# Changing an antibody Fv against an S1 motif domain

The target was the S1 motif domain of Mycolicibacterium smegmatis polyribonucleotide nucleotidyltransferase.

Target sequence: GERFLGTVVKTTDFGAFVSLLPGRDGLVHISKLGKGKRIAKVEDVVKVGDKLRVEIADIDNRGKISLVLV

Starting heavy (HC) and light (LC) chains, each numbered sequentially: VH: EVQLVQSGAEVKKPGASVKVSCKASGYTFIDASIHWVRQAPGQGLEWIGGIVLFIGKTVYRRKFQGRVTMTADTSTSTVYMELSSLRSEDTAVYYCARATTDYPFDVWGQGTLVTVSS VL: DVQVTQSPSSLSASVGDRVTITCRSSQSLLDLFGENELSWYLHKPGKAPQLLIYEASKRFSGVPDRFSGSGSGTDFTLTISSLQPEDFATYYCMQNLGSPATFGQGTKVEIK

Every structure and binding effect described here was predicted by computation, not measured.

1. LC Glu37, which formed salt bridges with target Arg62 and Lys64, was changed to Ser. The predicted effect was weaker binding, so the starting sequence remained the working design. No reliable pose emerged, but a short, neutral serine presumably could not replace a carboxylate serving two positive charges.

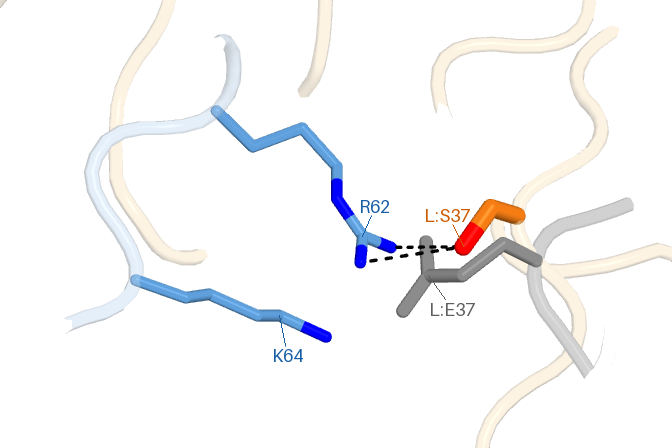
LC Glu37 to Ser beside target Arg62 and Lys64, with the old side chain gray, the new one orange and target residues blue. Only one of the repeated predictions is pictured each time, with dashes for its possible hydrogen bonds; the text goes by what most predictions agree on, which may be fewer bonds.

2. This variant combined HC Tyr103 to His with LC Asn96 to Asp. The tyrosine had grazed target Arg62, and the asparagine had hydrogen-bonded to target Asn61. The predicted interface was about as good as the working design's, and neither change was kept. Both new residues only brushed Arg62, and HC Pro104 stopped packing against it.

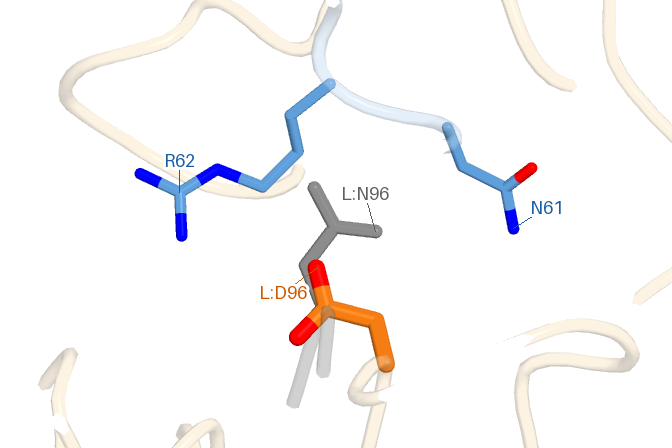
LC Asn96 to Asp beside target Asn61 and Arg62.

3. LC Asn96 to Asp, at the contact with target Asn61, was next paired with HC Asp102 to Glu, where the aspartate had skimmed target Arg62. The modelled bond with the target was stronger, and this became the working design. LC Asp96 formed a salt bridge with Arg62, LC Glu55 lost its own, and the HC Glu102 backbone hydrogen-bonded to that arginine. The pair may have accommodated Arg62 better.

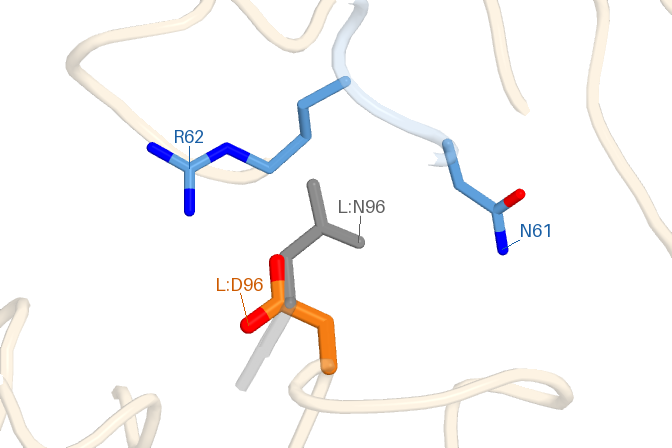
LC Asn96 to Asp, with target Asn61 and Arg62.

4. The binder was altered by HC Tyr103 to Asp and LC Leu32 to His, replacing a glancing contact with target Arg62 and packing against target His29, respectively. Its predicted grip loosened, and both changes were dropped. Without a dependable pose, the cause remained unclear.

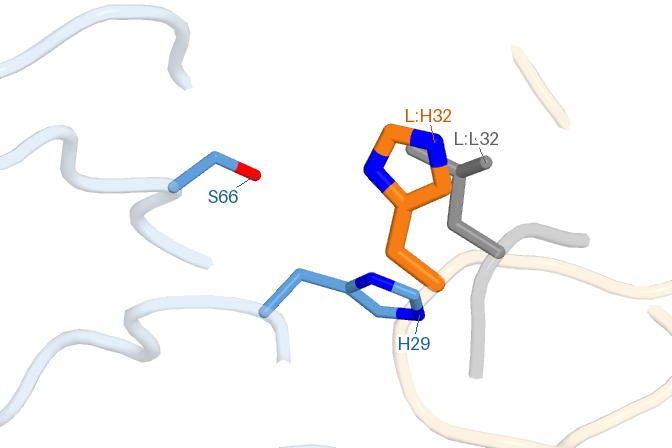
LC Leu32 to His beside target His29 and Ser66.

5. HC His35 to Thr came with HC Pro104 to Glu. The histidine had rested against target Asn61 and hydrogen-bonded to its backbone, while the proline had lightly touched target Arg62. The complex was expected to form far less readily, and the variant was discarded. Its placement was uncertain; losing the histidine's contacts or the proline's restraint on the loop could have been responsible.

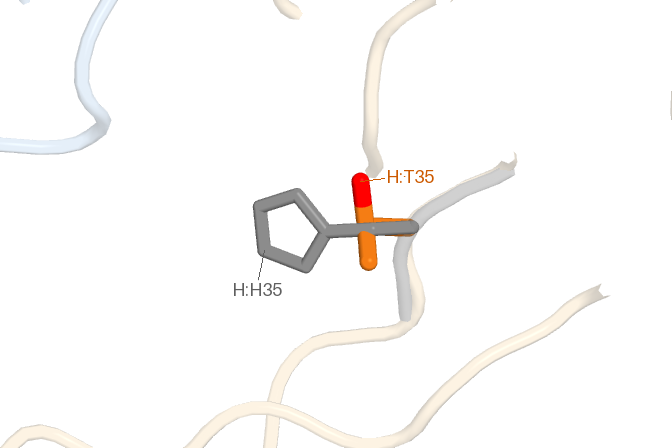
HC His35 to Thr, with the old binder laid onto the new pose and no target residue close enough to draw.

6. HC Thr100 to Asp and HC Thr101 to Val changed two residues whose backbones hydrogen-bonded to target Arg62; the second also packed against target Gly63 and Lys64. The predicted effect was slightly weaker binding, and the working design stood. Both bonds survived, and HC Val101 added a backbone-to-backbone bond with Arg62 but lost the Gly63 packing. The HC Ile30 backbone also bonded to target Arg24. These mixed shifts did not explain the decline.

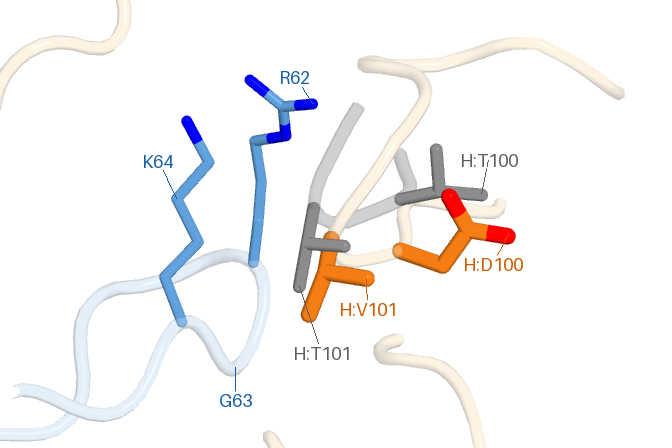
HC Thr100 to Asp and HC Thr101 to Val beside target Arg62, Gly63 and Lys64.

7. Three changes came together: HC Ser33 to Ala, HC Tyr103 to His and LC Asp96 to Asn. The serine had hydrogen-bonded to the backbone of target Asn61, the tyrosine had grazed target Arg62, and the aspartate had formed a salt bridge with it. The computed interface was slightly better, and all three were kept. HC Ala33 and HC His103 made only marginal contacts, but LC Asn96 bonded to Asn61, LC Glu55 regained Arg62, and HC Thr101 gained a backbone-to-backbone bond with Arg62. Those gains perhaps outweighed the losses.

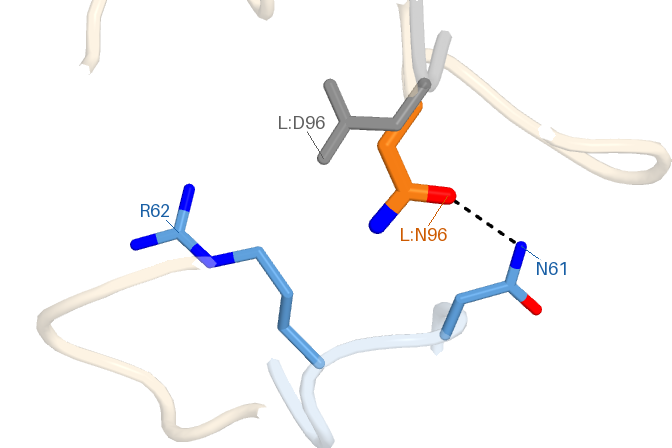
LC Asp96 to Asn beside target Asn61 and Arg62.

8. HC Thr101 to Val was combined with LC Glu35 to Leu. The threonine had contacted target Arg62, Gly63 and Lys64; the glutamate had no steady partner. Predicted binding was about as strong as in the working design, which was retained. Valine preserved the contacts, and leucine skimmed Arg62 and Lys64. LC Ser99 gained a hydrogen bond to target Asn61, possibly offset by LC Asp31 approaching the like charge of target Asp60.

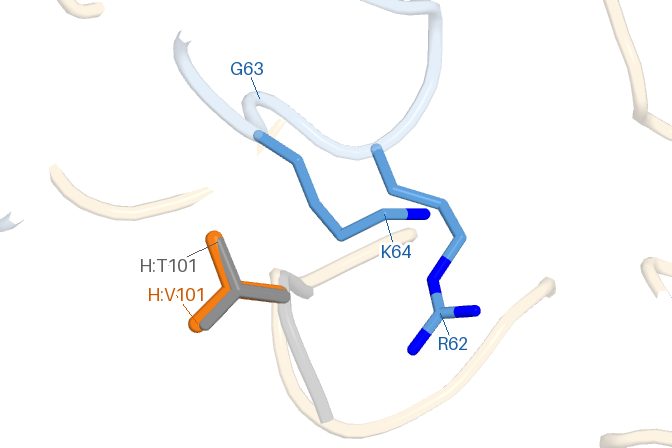
HC Thr101 to Val beside target Arg62, Gly63 and Lys64.

9. The binder received HC Thr101 to Val, at the same contact with target Arg62, Gly63 and Lys64, and LC Gly34 to Asn, where glycine had scarcely reached target Phe14. Its modelled grip tightened, and both changes were carried forward. Valine again preserved the contacts, while LC Asn34 packed against Phe14, plausibly covering surface that glycine could not. LC Asp31 again neared target Asp60.

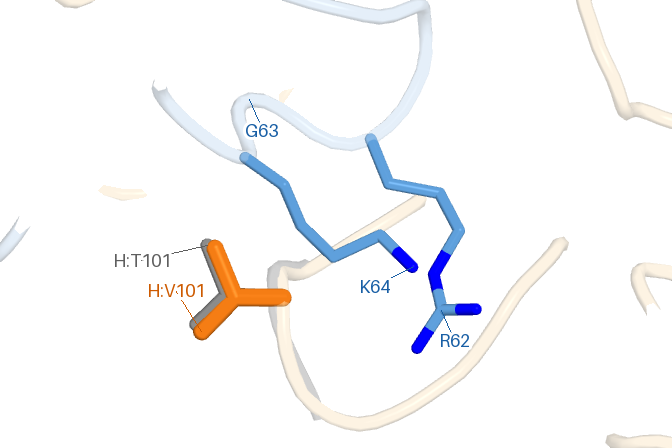
HC Thr101 to Val, with target Arg62, Gly63 and Lys64.

10. HC His35 to Gln and LC Asn96 to Lys replaced two hydrogen-bond partners of target Asn61. The complex was predicted to form far less readily, and neither change was adopted. No trustworthy pose resulted. Disrupted bonding to Asn61 and a positive lysine near target Arg62 were both plausible causes.

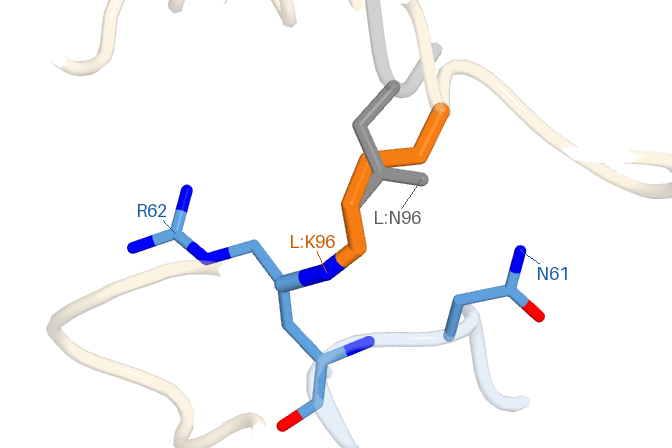
LC Asn96 to Lys beside target Asn61 and Arg62.

11. LC Asn96 to Glu and LC Ser99 to Asn replaced, respectively, a hydrogen bond and a faint contact with target Asn61. The expected effect was much weaker binding, and the variant was set aside. LC Glu96 packed against target Asn61 and Arg62, and LC Asn99 bonded to Asn61. However, HC Lys57 lost its salt bridge with target Asp58, and HC Val101 its backbone-to-backbone bond with Arg62. The larger side chains may have displaced the target loop.

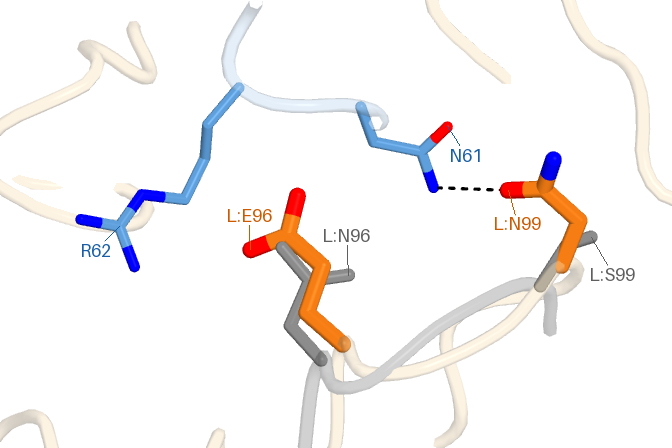
LC Asn96 to Glu and LC Ser99 to Asn beside target Asn61 and Arg62.

12. This variant carried HC Ile30 to Tyr, HC Val101 to Asp and LC Phe33 to Ile. On the target, the isoleucine had brushed Arg24, the valine had contacted Arg62, Gly63 and Lys64, and the phenylalanine had lain against Phe17, Leu27 and Lys64. The predicted interface was far worse, and the working design stayed. The pose was unresolved, though losing an aromatic ring from a hydrophobic patch may have contributed.

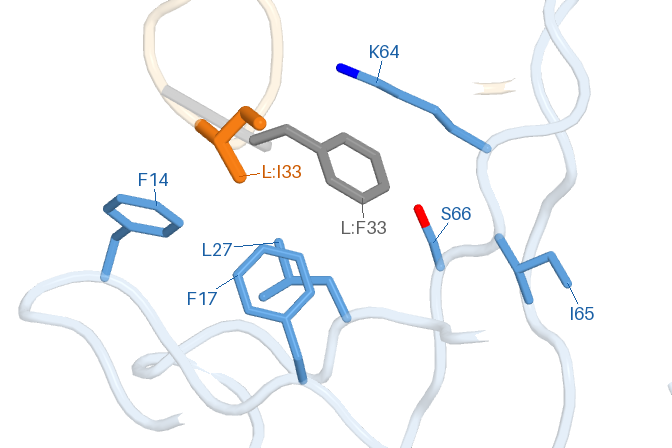
LC Phe33 to Ile among target Phe14, Phe17, Leu27, Lys64, Ile65 and Ser66.

13. HC Val101, bonded through its backbone to target Arg62 and packed against target Gly63 and Lys64, was returned to Thr. The computed bond with the target was slightly weaker, so valine stayed. The contacts were unchanged and offered no explanation. Valine's small advantage suggested that LC Asn34 had also contributed in variant 9.

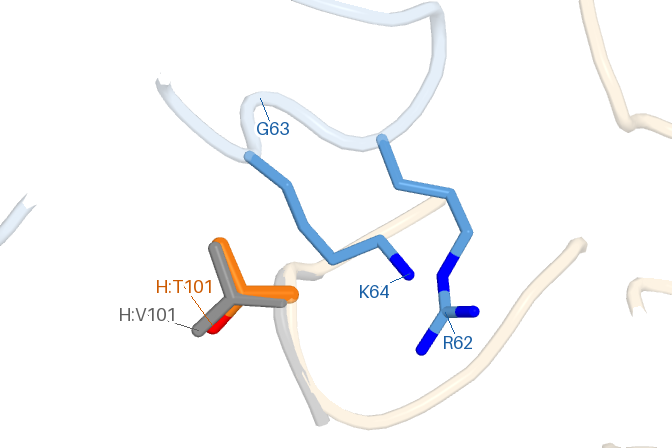
HC Val101 to Thr beside target Arg62, Gly63 and Lys64.

14. LC Leu32, which packed against target His29, was changed to Asp. The binder's predicted grip tightened slightly, and the change joined the working design. Aspartate still lay against His29, whose polar ring may have suited a carboxylate better than a hydrocarbon.

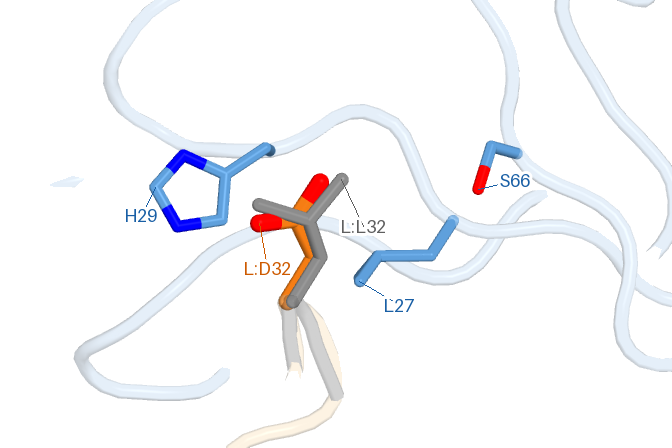
LC Leu32 to Asp beside target Leu27, His29 and Ser66.

15. LC Asp32 to Lys and LC Glu55 to Gln removed two acids, the first resting on target His29 and the second paired with target Arg62. The complex was expected to form less readily, and both acids were retained. Lysine packed against and hydrogen-bonded to target Ser66, while glutamine found no steady partner. HC Val101 and HC Glu102 each lost a backbone bond to Arg62, and HC Lys57 its bridge to target Asp58. Added positive charge probably suited this basic surface poorly.

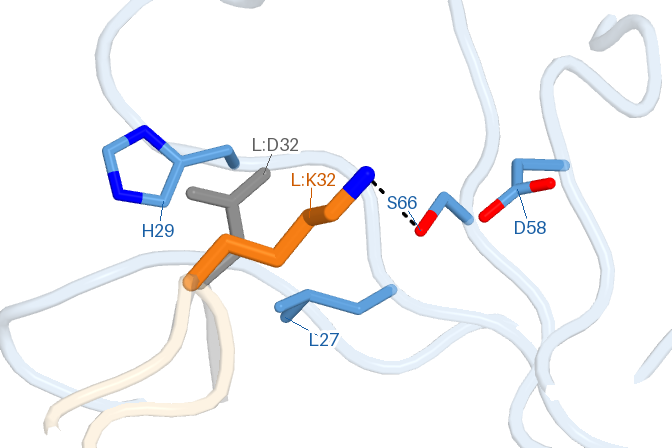
LC Asp32 to Lys beside target Leu27, His29, Asp58 and Ser66.

16. LC Glu35, which had no lasting target contact, was changed to Leu on its own. The predicted effect was slightly stronger binding, and leucine was kept. It packed against target Lys64, while LC Phe33 gained packing with target Ile65 and LC Glu37 with target Arg62. Closer packing probably helped, although variant 8 suggested that the benefit depended on the surrounding sequence.

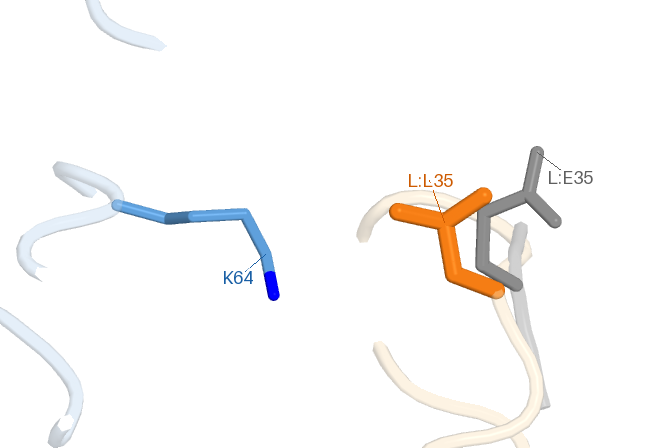
LC Glu35 to Leu beside target Lys64.

17. LC Asn36 to Glu, at a position without steady target contact, accompanied LC Asn96 to Asp, at the hydrogen bond to target Asn61. The modelled interface was slightly better, and both changes were adopted. LC Asp96 kept that bond and added packing against Asn61, while LC Glu36 remained unengaged. HC Phe54 lost packing with target Ile59, as did LC Glu37 with target Arg62. Extra negative charge may have helped, but neither change was isolated.

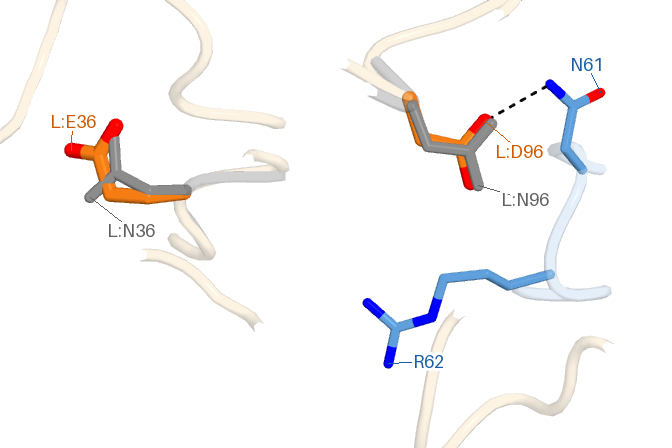
LC Asn96 to Asp and LC Asn36 to Glu, with target Asn61 and Arg62.

Variant 17 was the best overall, with a confidently modelled interface and far better predicted binding than the start. It had acquired HC Ala33, Val101, Glu102 and His103, and LC Asp32, Asn34, Leu35, Glu36 and Asp96.

Final sequences: VH: EVQLVQSGAEVKKPGASVKVSCKASGYTFIDAAIHWVRQAPGQGLEWIGGIVLFIGKTVYRRKFQGRVTMTADTSTSTVYMELSSLRSEDTAVYYCARATVEHPFDVWGQGTLVTVSS VL: DVQVTQSPSSLSASVGDRVTITCRSSQSLLDDFNLEELSWYLHKPGKAPQLLIYEASKRFSGVPDRFSGSGSGTDFTLTISSLQPEDFATYYCMQDLGSPATFGQGTKVEIK

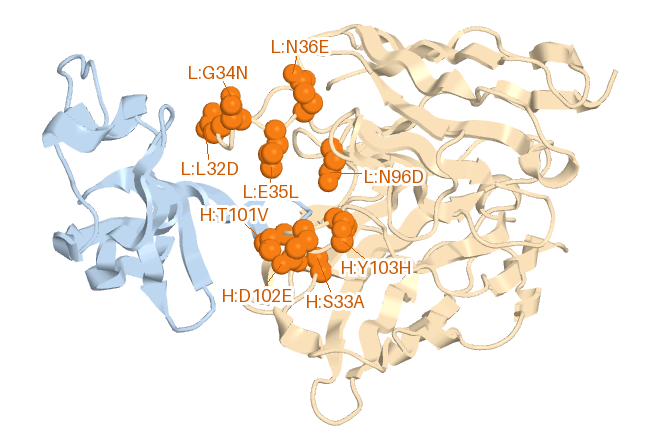
The final complex, with the target pale blue, the binder pale orange and side chains that differ from the start as orange spheres.

The predictions favored a binder built around target Asn61, Arg62 and Lys64. Acids at LC 31, 37 and 55 met the two positive charges, the backbone of HC 100 to 102 held Arg62, and valine was slightly preferred to threonine at HC 101. Asn61 was best served by HC His35 and a short Asn or Asp at LC 96.

Around this core, the favored design placed aromatic LC Phe33 on target Phe17 and Leu27, polar LC Asp32 and Asn34 on target His29 and Phe14, and hydrophobic LC Leu35 on target Lys64. It retained salt bridges from HC Asp31 to target Arg24 and from HC Lys57 to target Asp58. The predictions disfavored trading LC Glu37 for serine. On the less certain evidence of combined changes, they also argued against long, charged residues at LC 96, lysine at LC 32, aspartate at HC 101, and replacing HC His35, LC Phe33 or LC Glu55.